# Reading a Minibinder Interface, One Mutation at a Time

The target is an ImmA/IrrE family metallo-endopeptidase from Dermabacteraceae, possibly one domain of it, and the binder is a 64-residue minibinder.

Target sequence: MECPLPLRTSGRRRRTHHPMTTTSLPDTWTGPTTNQLIDSATDAGLIVCWISPRHPRQAAYAHAGGIIWLRRDLTDAEARSLLAHELGHCYYGDDGPQPPDIEARAWRWAARLLITDGAYAMAERQVGPSVPGLAEHLHVTSEAVAAYQSILRRVA

Starting binder sequence: MSKEEKLKQLRKALRKMKKALETGTSAPVQLSIDPDDPDEEIQELLKELRKVAKKQRENNLKVR

Co-folded model of the target and the binder:
């Protein structure tokens, strides 16, 4: 998986950069934290806006403006997964409403960022292959898990 | 959030991002502001912030 955004891989655990971030991830987690993804977005010149819970969409990316929108009421797993998803749209240059295949492409990009092969294998061994169980265990959304599984199947 | 609080947040973010651009460092910029906010003054500051962010994106692409 190729990522055009610089990843700030400054080691294992990073200090939190803002009060809204939690560190609920297990110590064995090897994927990026929400703070690391925010740092990556900022390094790419993107602005992260935490918007009203009243907004109908949980997240969005405005390519022309360089803004990622995330609702303030998201859990850490939701925020991290949706942020990775919107970064996928940034990677591909997607703008505006997206058809299902473009959404799936962005989720596959996010899944490669969020879920390492080792973490997935351990999680599947521990809790089985069901998407909801894996999502809970891996601290990501079901969309991220489903996308990861689709990559493993690779029908094309 | 009041208009004054939104403007204060935007001005602070703008200063941080301009400094980060000038020093070649990274400064996280997070806002608690709807990008669709109808206030003209807020939109002008958002526009300026986006201009600075665009310059940072251009610089980061050159460094890759």
């Amino acid at each position: 998986m190729e990522c055009p955004l610089p990843l700030r891989t400054s080691g294992r655990r990073r200090r939190t950069h803002h009060p809204m971030t939690t560190t609920s991830l297990p110590d064995t987690w090897t994927g990026p934290t929400t703070n690391q993804l925010i740092d990556s977005a900022t390094d790419a010149g993107l602005i992260v806006c935490w918007i009203s819970p009243r907004h109908p969409r949980q997240a969005a990316y405005a390519h022309a403006g360089g803004i990622i929108w995330l609702r303030r009421d998201l859990t850490d797993a939701e925020a991290r997964s949706l942020l990775a998803h919107e970064l996928g749209h940034c990677y591909y240059g997607d703008d505006g409403p997206q058809p299902p295949d473009i959404e799936a492409r962005a989720w596959r990009w996010a899944a490669r960022l969020l879920i390492t092969d080792g973490a997935y294998a351990m999680a599947e061994r521990q809790v089985g292959p069901s998407v909801p169980g894996l999502a809970e265990h891996l601290h990501v959304t079901s969309e991220a898990v489903a996308a990861y599984q689709s990559i493993l199947r690779r029908v094309a | 959030m009041s208009k004054e609080e939104k403007l204060k947040q935007l001005r602070k973010a703008l200063r941080k991002m301009k400094k980060a651009l000038e020093t070649g460092t990274s400064a996280p910029v997070q806002l608690s502001i709807d990008p669709d906010d109808p206030d003209e003054e807020i939109q002008e500051l958002l526009k300026e912030l986006r201009k600075v962010a665009k310059k940072q994106r251009e610089n980061n692409l050159k460094v890759r």

Every structure and every outcome here is computed by a structure prediction model; nothing has been measured in a lab.

## 1. L31K

Leu31 lies in the binder's first strand. The starting design, our first working design, has no settled predicted placement on the target, so we can't say what Leu31 touches. L31K swaps a greasy side chain for a positively charged one. Would you expect this design to bind better or worse than the working design?

Worse: predicted binding drops, and the working design stays as it was. The new pose is no more settled, so contacts can't explain the result. One inference is that this strand position doesn't welcome a charge.

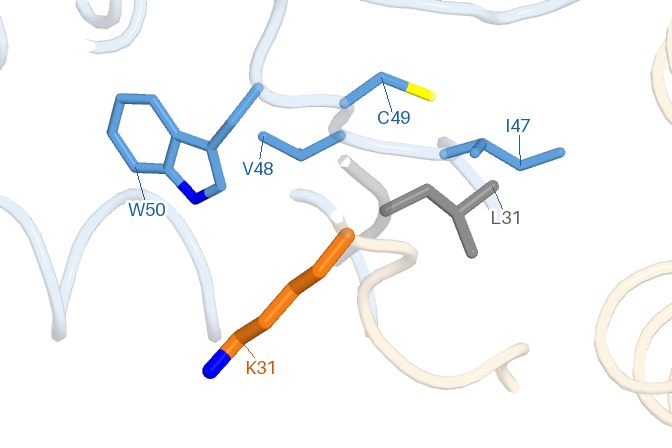
Close-up of L31K, with the old side chain in gray, the new one in orange and the target's Ile47, Val48, Cys49 and Trp50 in blue. Each close-up shows one of several predicted models, with close polar atoms joined by dashes; a bond that most other predictions lack is treated as absent in the text.

## 2. D34R, R50Q, R57L

Three charged binder residues change together: Asp34 in a loop, and Arg50 and Arg57 in the second helix. Their contacts still can't be read with confidence. Which is predicted to bind the target more tightly, this design or the working one?

The working design does, so it is kept. The new pose is also unsettled. The mutations reverse one charge and remove two others, and losing those charges may be costly, but nothing here separates the three.

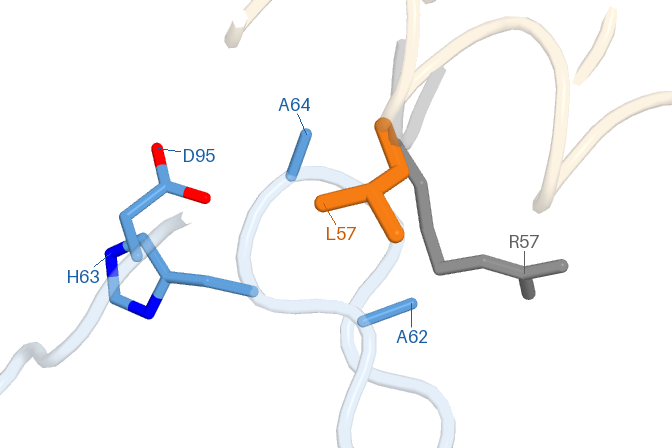
Close-up of R57L, the old binder laid onto the new pose, with the target's Ala62, His63, Ala64 and Asp95.

## 3. Q30M, L31Q, R50A, A53L

Two neighbors in the strand trade character: Gln30 becomes greasy and Leu31 becomes polar. In the second helix, Arg50 shrinks to alanine and Ala53 grows to leucine. The old contacts remain unreadable. Should this set be considered a gain of binding?

No, the model predicts a loss, and none of the four is carried forward. Again no reliable pose emerges. Swapping polar and greasy side chains along the strand may put each in the wrong surroundings, though the helix mutations could be to blame instead.

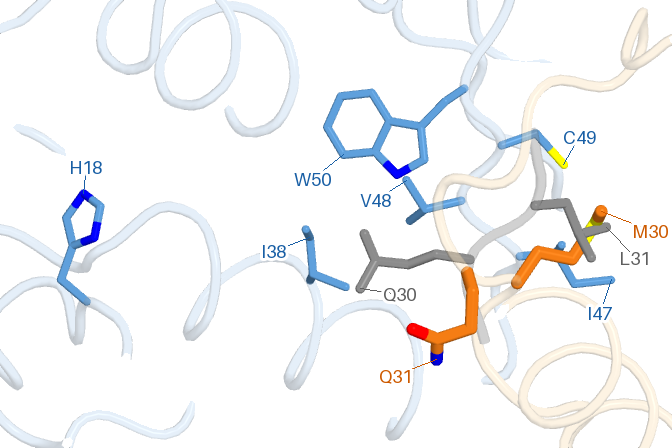
Close-up of Q30M and L31Q, with the target's His18, Ile38, Ile47, Val48, Cys49 and Trp50.

## 4. R64Q

Arg64 is the binder's last residue, in a loose tail. Its contacts are as uncertain as the others so far. The mutation keeps a polar side chain but removes its positive charge. Does R64Q help or hurt?

It helps, by prediction, and R64Q joins the working design. The complex can now be read in more detail, yet Gln64 itself has no steady contact with the target. The contacts therefore don't explain the gain.

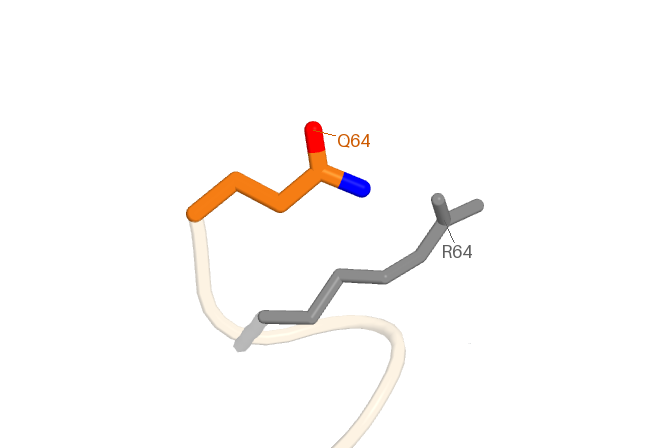
Close-up of R64Q, the old binder laid onto the new pose, with no target residue close enough to be drawn.

## 5. R57H

Now Arg57 can be seen at work. From the second helix, its side chain hydrogen-bonds to the backbone of the target's His63 and rests against the target's Gly66. R57H puts a shorter aromatic ring there. What's your verdict: a help, a hindrance, or neither?

A hindrance, the model predicts, so Arg57 stays. The variant loses its settled pose. Histidine may be too short to replace arginine's hydrogen bond, at least with the rest of the binder as it is here.

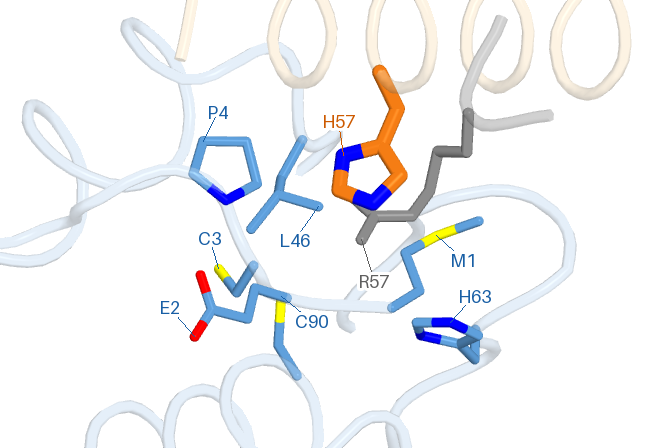
Close-up of R57H, with the target's Met1, Glu2, Cys3, Pro4, Leu46, His63 and Cys90.

## 6. S26T, A27V, A53M, Q56N

In the loop before the strand, Ser26 lightly meets the target's Asp43 and Ala27 its Thr42. In the second helix, Ala53 sits against the target's Ile47, while Gln56 grazes its Gly45. Three of these side chains grow and one shrinks. Is there any binding benefit?

Yes, a predicted benefit, and all four mutations are carried forward. Met53 now covers the target's Leu46, Ile47, Gly65 and Gly66. Thr26 and Val27 still make only light contact, and Asn56 has none that is steady. Elsewhere, the binder's Asp36 forms a salt bridge with the target's Arg54. Methionine's longer, greasy side chain plausibly contributes, but the four were not tested apart.

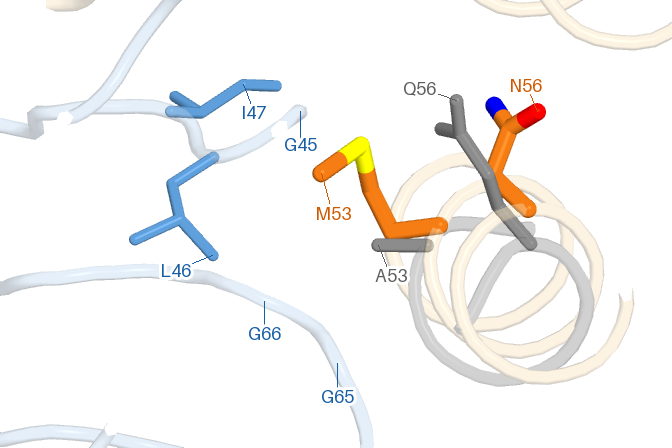
Close-up of A53M and Q56N, with the target's Gly45, Leu46, Ile47, Gly65 and Gly66.

## 7. L31V, D34H, M53Q, R57F

Leu31 lies against the target's Ile47 and Cys49, and its backbone hydrogen-bonds with the backbone of Val48 and Trp50. Asp34 touches the target's Ser52 and hydrogen-bonds to its backbone. Met53 has the greasy contacts just described, and Arg57 hydrogen-bonds to the target's Tyr61 and His63 while resting on Gly66. All four change. Is this design better or worse than the working one?

Much worse, by prediction, and the working design is unchanged. No dependable pose survives. Making Met53 polar may weaken a greasy contact, but the other three mutations could matter as much.

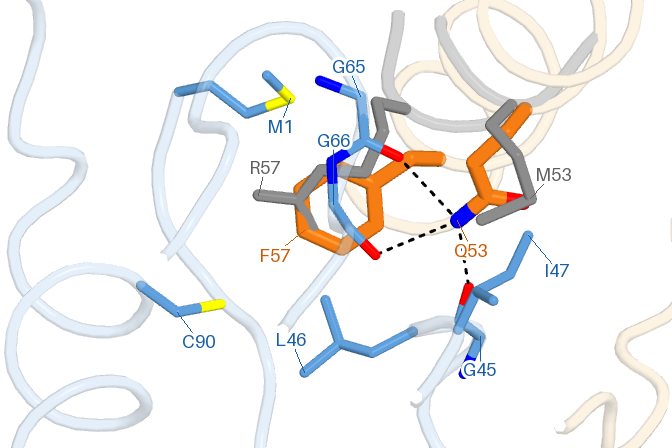
Close-up of R57F and M53Q, with the target's Met1, Gly45, Leu46, Ile47, Gly65, Gly66 and Cys90.

## 8. S32E, I33V, R57H

Just past the strand, Ser32 lightly meets the target's Trp50 and Arg72, and Ile33 brushes its Cys49, Trp50, Ile51 and Trp69. Arg57 still makes its hydrogen bonds to Tyr61 and His63. R57H returns, this time in company. Compare the two designs: which should bind more tightly?

The new one, the model predicts, so all three mutations are kept. Glu32 forms a salt bridge with the target's Arg72, and Val33 gains a backbone hydrogen bond with Trp50's backbone. His57 gives up arginine's hydrogen bonds and rests on Gly65. Opposite charges at Glu32 and Arg72 offer a likely reason, but the set can't be divided, and R57H alone fared worse earlier.

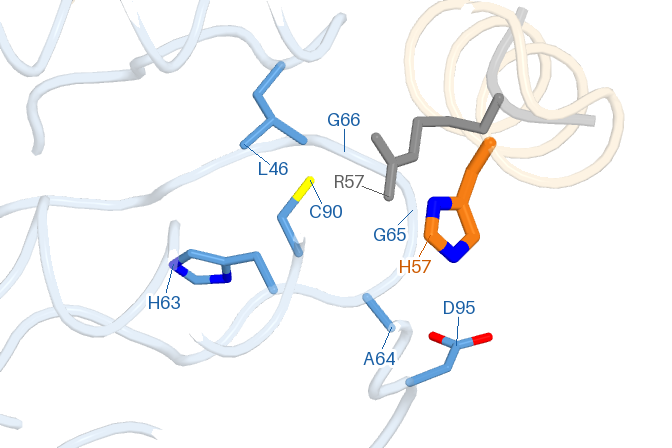
Close-up of R57H, with the target's Leu46, His63, Ala64, Gly65, Gly66, Cys90 and Asp95.

## 9. M17L

Met17, in the first helix, sits against the target's Ile47. Leucine is also greasy, but shorter and branched. Should M17L be considered a gain-of-binding variant?

Yes, it is predicted to gain binding, and Leu17 enters the working design. It keeps the contact with Ile47. Elsewhere, the binder's His57 now reaches Gly66 and its Gln64 reaches Cys3. Leucine may simply suit this greasy spot better, though the contacts give only a partial account.

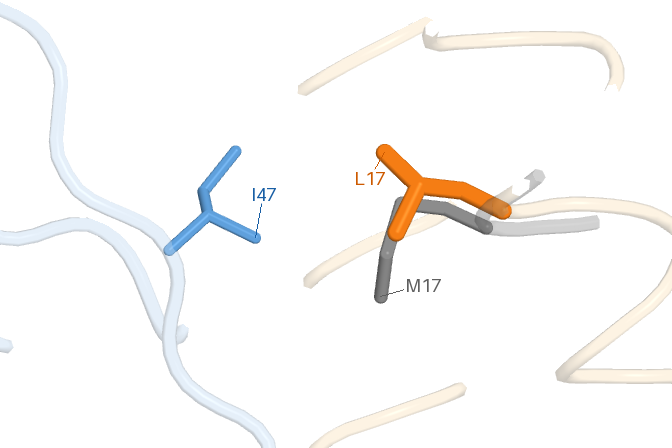
Close-up of M17L, with the target's Ile47.

## 10. E32N

Glu32 rests against the target's Arg72 and forms a salt bridge with it. Asparagine is still polar but carries no charge. Does E32N help or hurt?

It hurts, and the predicted drop is large, so Glu32 stays. Asn32 makes only light contact with Trp50 and Arg72. Elsewhere Thr26 loses Thr42, Leu49 loses Ile67, and Val33 loses its backbone hydrogen bond with Trp50, while Met53 gains Gly65. Losing the negative charge opposite Arg72 is the likeliest reason.

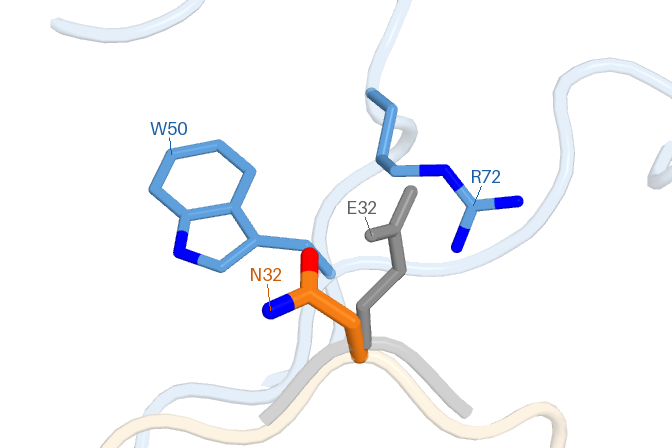
Close-up of E32N, with the target's Trp50 and Arg72.

## 11. L61K

Near the end of the second helix, Leu61 lies against the target's Met1. L61K replaces this greasy contact with a long, charged side chain. Is it a help, a hindrance, or neither for binding?

A hindrance, by prediction, and Leu61 is retained. Lys61 only grazes the target's Glu2. The whole pose also shifts: Leu31 gains Ile47, Asp34 gains Ile51 and Pro35 gains Cys49, while Leu17 loses Ile47 and both Thr26 and Pro28 lose Thr42. A charged side chain may be a poor substitute beside greasy Met1.

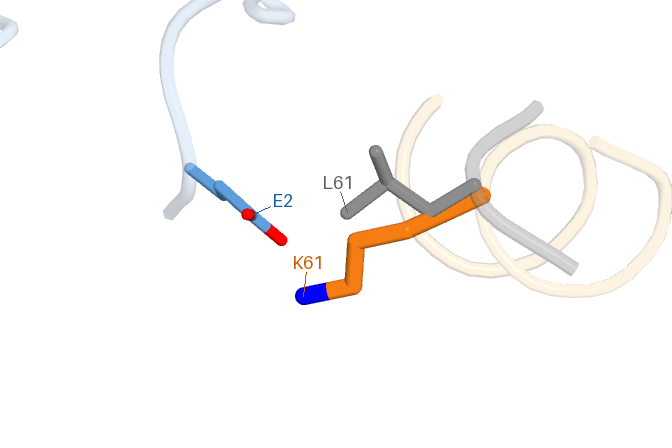
Close-up of L61K, the old binder laid onto the new pose, with the target's Glu2.

## 12. P28L, Q30N, L31A, L49N

Pro28 sits against the target's Thr42. Gln30 rests on Ile38 and hydrogen-bonds to Trp50. Leu31 covers Cys49 and pairs through its backbone with Val48 and Trp50, and Leu49, in the second helix, lies against Ile47 and Ile67. Any binding benefit from changing all four?

None; the model predicts a severe loss, and the working design stands. The pose is no longer dependable. Less greasy surface at positions 31 and 49 could explain it, but the mutations can't be judged singly.

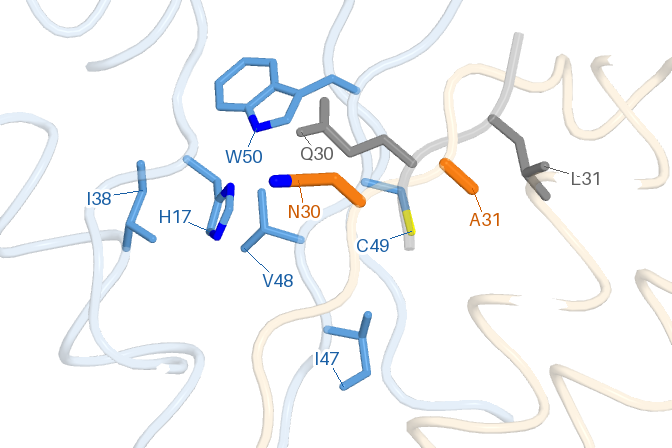
Close-up of L31A and Q30N, with the target's His17, Ile38, Ile47, Val48, Cys49 and Trp50.

## 13. K12E, L49V, K51E, V63A

Leu49 is the only one of these four with steady target contacts, to Ile47 and Ile67. Lys12, Lys51 and Val63 have none. Two lysines become glutamates, and two greasy side chains get smaller. Is this design better or worse than the working one?

Better, the model predicts, and all four mutations are carried forward. Val49 now only skims Ile47, and the other three still lack steady contacts. The pose moves just as it did with L61K, with the same contacts gained and lost, yet that design ranked worse. The shift alone therefore can't account for the gain, and the contacts leave it unexplained.

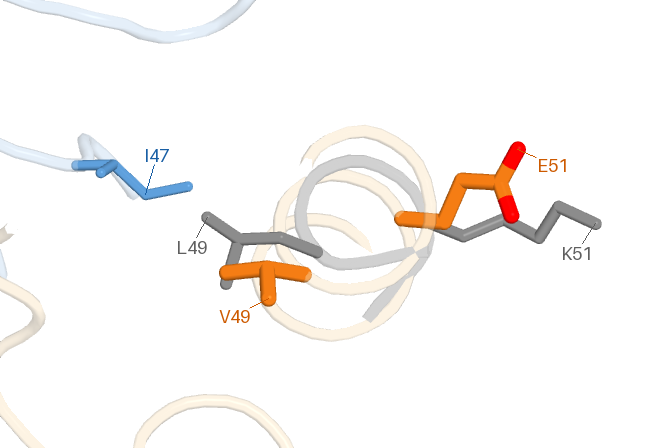
Close-up of L49V and K51E, the old binder laid onto the new pose, with the target's Ile47.

## 14. E22A

Glu22, in the first helix, has no steady contact with the target. E22A removes its charge and most of its side chain. Which design is predicted to bind more tightly?

The working design, by a wide margin, so Glu22 stays. Ala22 doesn't touch the target either. Elsewhere there are even gains: Glu32 meets Arg72, Asp34 hydrogen-bonds to Ser52's backbone, and Pro35 meets Ile51. These contacts don't explain the drop.

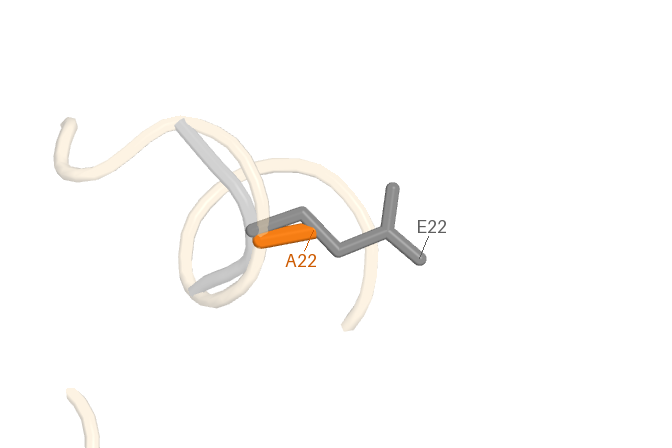
Close-up of E22A, with no target residue close enough to be drawn.

## 15. Q30W

Gln30 rests against the target's Ile38 and hydrogen-bonds to its Trp50. Tryptophan is far bulkier and mostly greasy. Is Q30W a gain of binding?

No, it is predicted to lose a great deal, and Gln30 is kept. The pose becomes unreliable. Tryptophan's bulk may not fit where glutamine does.

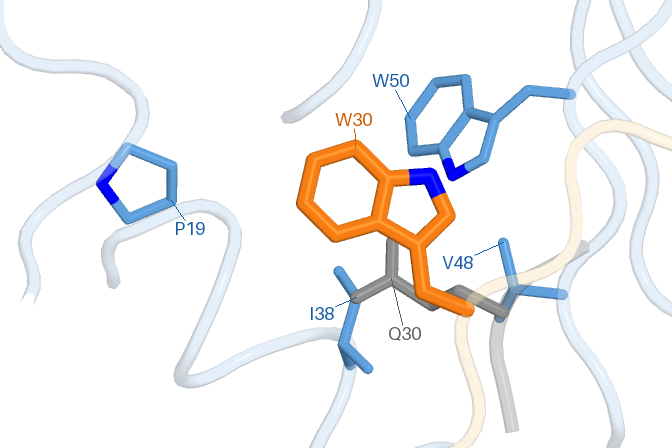
Close-up of Q30W, laid onto the earlier design's pose, with the target's Pro19, Ile38, Val48 and Trp50.

## 16. V29I, L31Y, V49M

Val29 rests on the target's Ile47 and pairs with Val48 through its backbone. Leu31 covers Ile47 and Cys49 and pairs with Val48 and Trp50, while Val49 barely reaches Ile47. All three side chains grow. Does that help or hurt?

It hurts badly, according to the model, and none is adopted. The settled pose disappears. Added bulk may crowd this closely paired strand, though the trio can't be untangled.

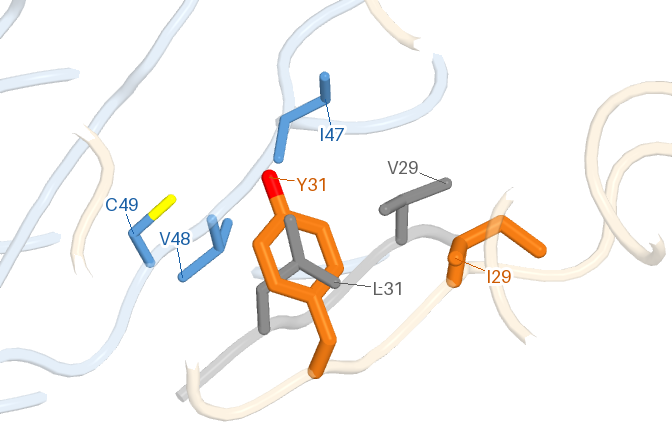
Close-up of L31Y and V29I, laid onto the earlier design's pose, with the target's Ile47, Val48 and Cys49.

## 17. T26E, P28R, V33P, D34S

These loop residues flank the strand. Thr26 grazes the target's Thr42; Pro28 lightly meets Ile38, Asp39 and Thr42; Val33 lightly meets Cys49, Trp50 and Ile51; and Asp34 rests on Ile51. Is changing all four a help, a hindrance, or neither?

A strong hindrance, by prediction, so the working design remains. No trustworthy pose is left. Proline's rigidity may not suit position 33, but any of the other three could be responsible.

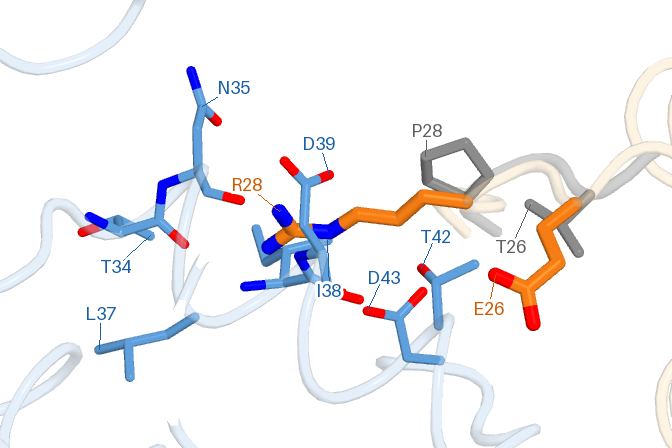
Close-up of P28R and T26E, laid onto the earlier design's pose, with the target's Thr34, Asn35, Leu37, Ile38, Asp39, Thr42 and Asp43.

## 18. P28Y

Pro28 gets a test of its own. It makes light contact with the target's Ile38, Asp39 and Thr42, and tyrosine would bring a large aromatic ring. Any binding benefit?

None; a large loss is predicted, and Pro28 stays. The pose can't be trusted. Tyrosine may be too big for a spot that compact proline only skims.

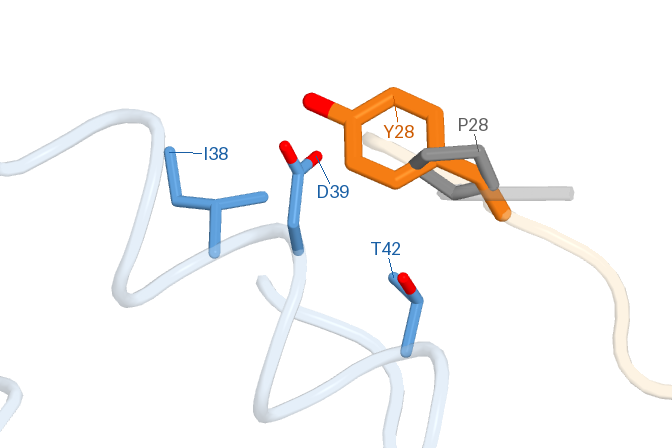
Close-up of P28Y, with the target's Ile38, Asp39 and Thr42.

## 19. V33I

Val33 lightly meets the target's Cys49, Trp50 and Ile51. V33I restores the starting design's residue, slightly larger and just as greasy. Better or worse?

Far worse, the model predicts, so Val33 remains. Ile33 makes the same light contacts, but the pose shifts. Glu32 gains Arg72 and Pro35 gains Ile51, while Leu31 and Pro35 lose Cys49 and Arg50 loses Ile47. Isoleucine's extra bulk may be enough to disturb its neighbors.

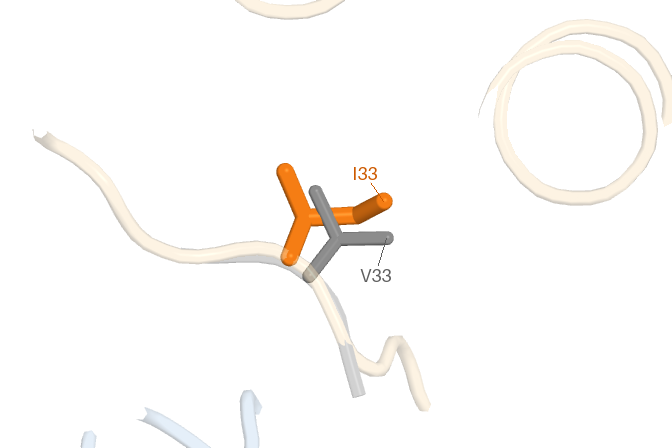
Close-up of V33I, with no target residue close enough to be drawn.

## The best design

The best design is the one reached with K12E, L49V, K51E and V63A, on top of the mutations kept before them. It is predicted to bind far better than the start, with a confident modelled interface.

Final binder sequence: MSKEEKLKQLREALRKLKKALETGTTVPVQLEVDPDDPDEEIQELLKEVREVMKKNHENNLKAQ

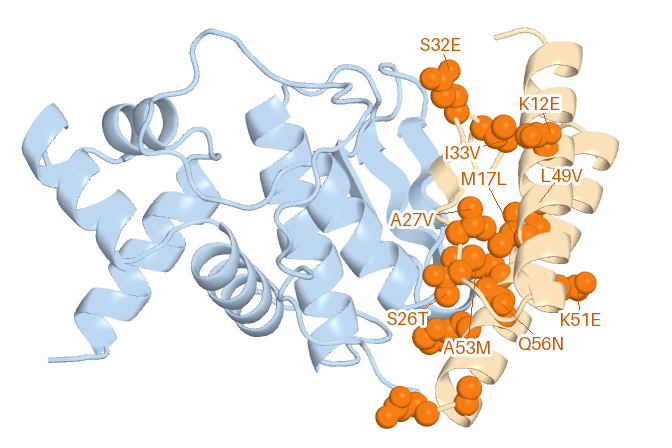
The whole final complex, with the target in pale blue, the binder in pale orange and the side chains that differ from the start as orange spheres.

## What this target wants from a binder

The predictions favor a strand that pairs with the target's Ile47–Trp50 stretch. Val29 and Leu31 supply backbone hydrogen bonds and modest greasy side chains, while Gln30 rests on Ile38 and hydrogen-bonds to Trp50. Avoid a charge at 31 and tryptophan at 30; the other replacements there also fared worse, but only in groups.

Around the strand, compact residues do best: proline rather than tyrosine at 28, valine rather than isoleucine at 33. Asp34 and Pro35 complete this edge, against Ile51 and against Cys49, Ile67 and Trp69. Glutamate at 32 beat asparagine, probably through Arg72, although that salt bridge is not a steady contact in the final pose.

On the helices, a long, greasy residue at 53 suits Thr42, Gly45 and Ile47, and Arg50 reaches Ile47, Ile67 and Gly65, including Gly65's backbone. Both lessons rest on grouped mutations. Leucine is favored at 17, and greasy leucine over lysine at 61. His57 touches Ala44 and Gly45 in the final design, but its value seems to depend on its surroundings.

Finally, don't treat residues away from the target as free to change: losing Glu22 was costly in the model, for reasons the contacts don't show.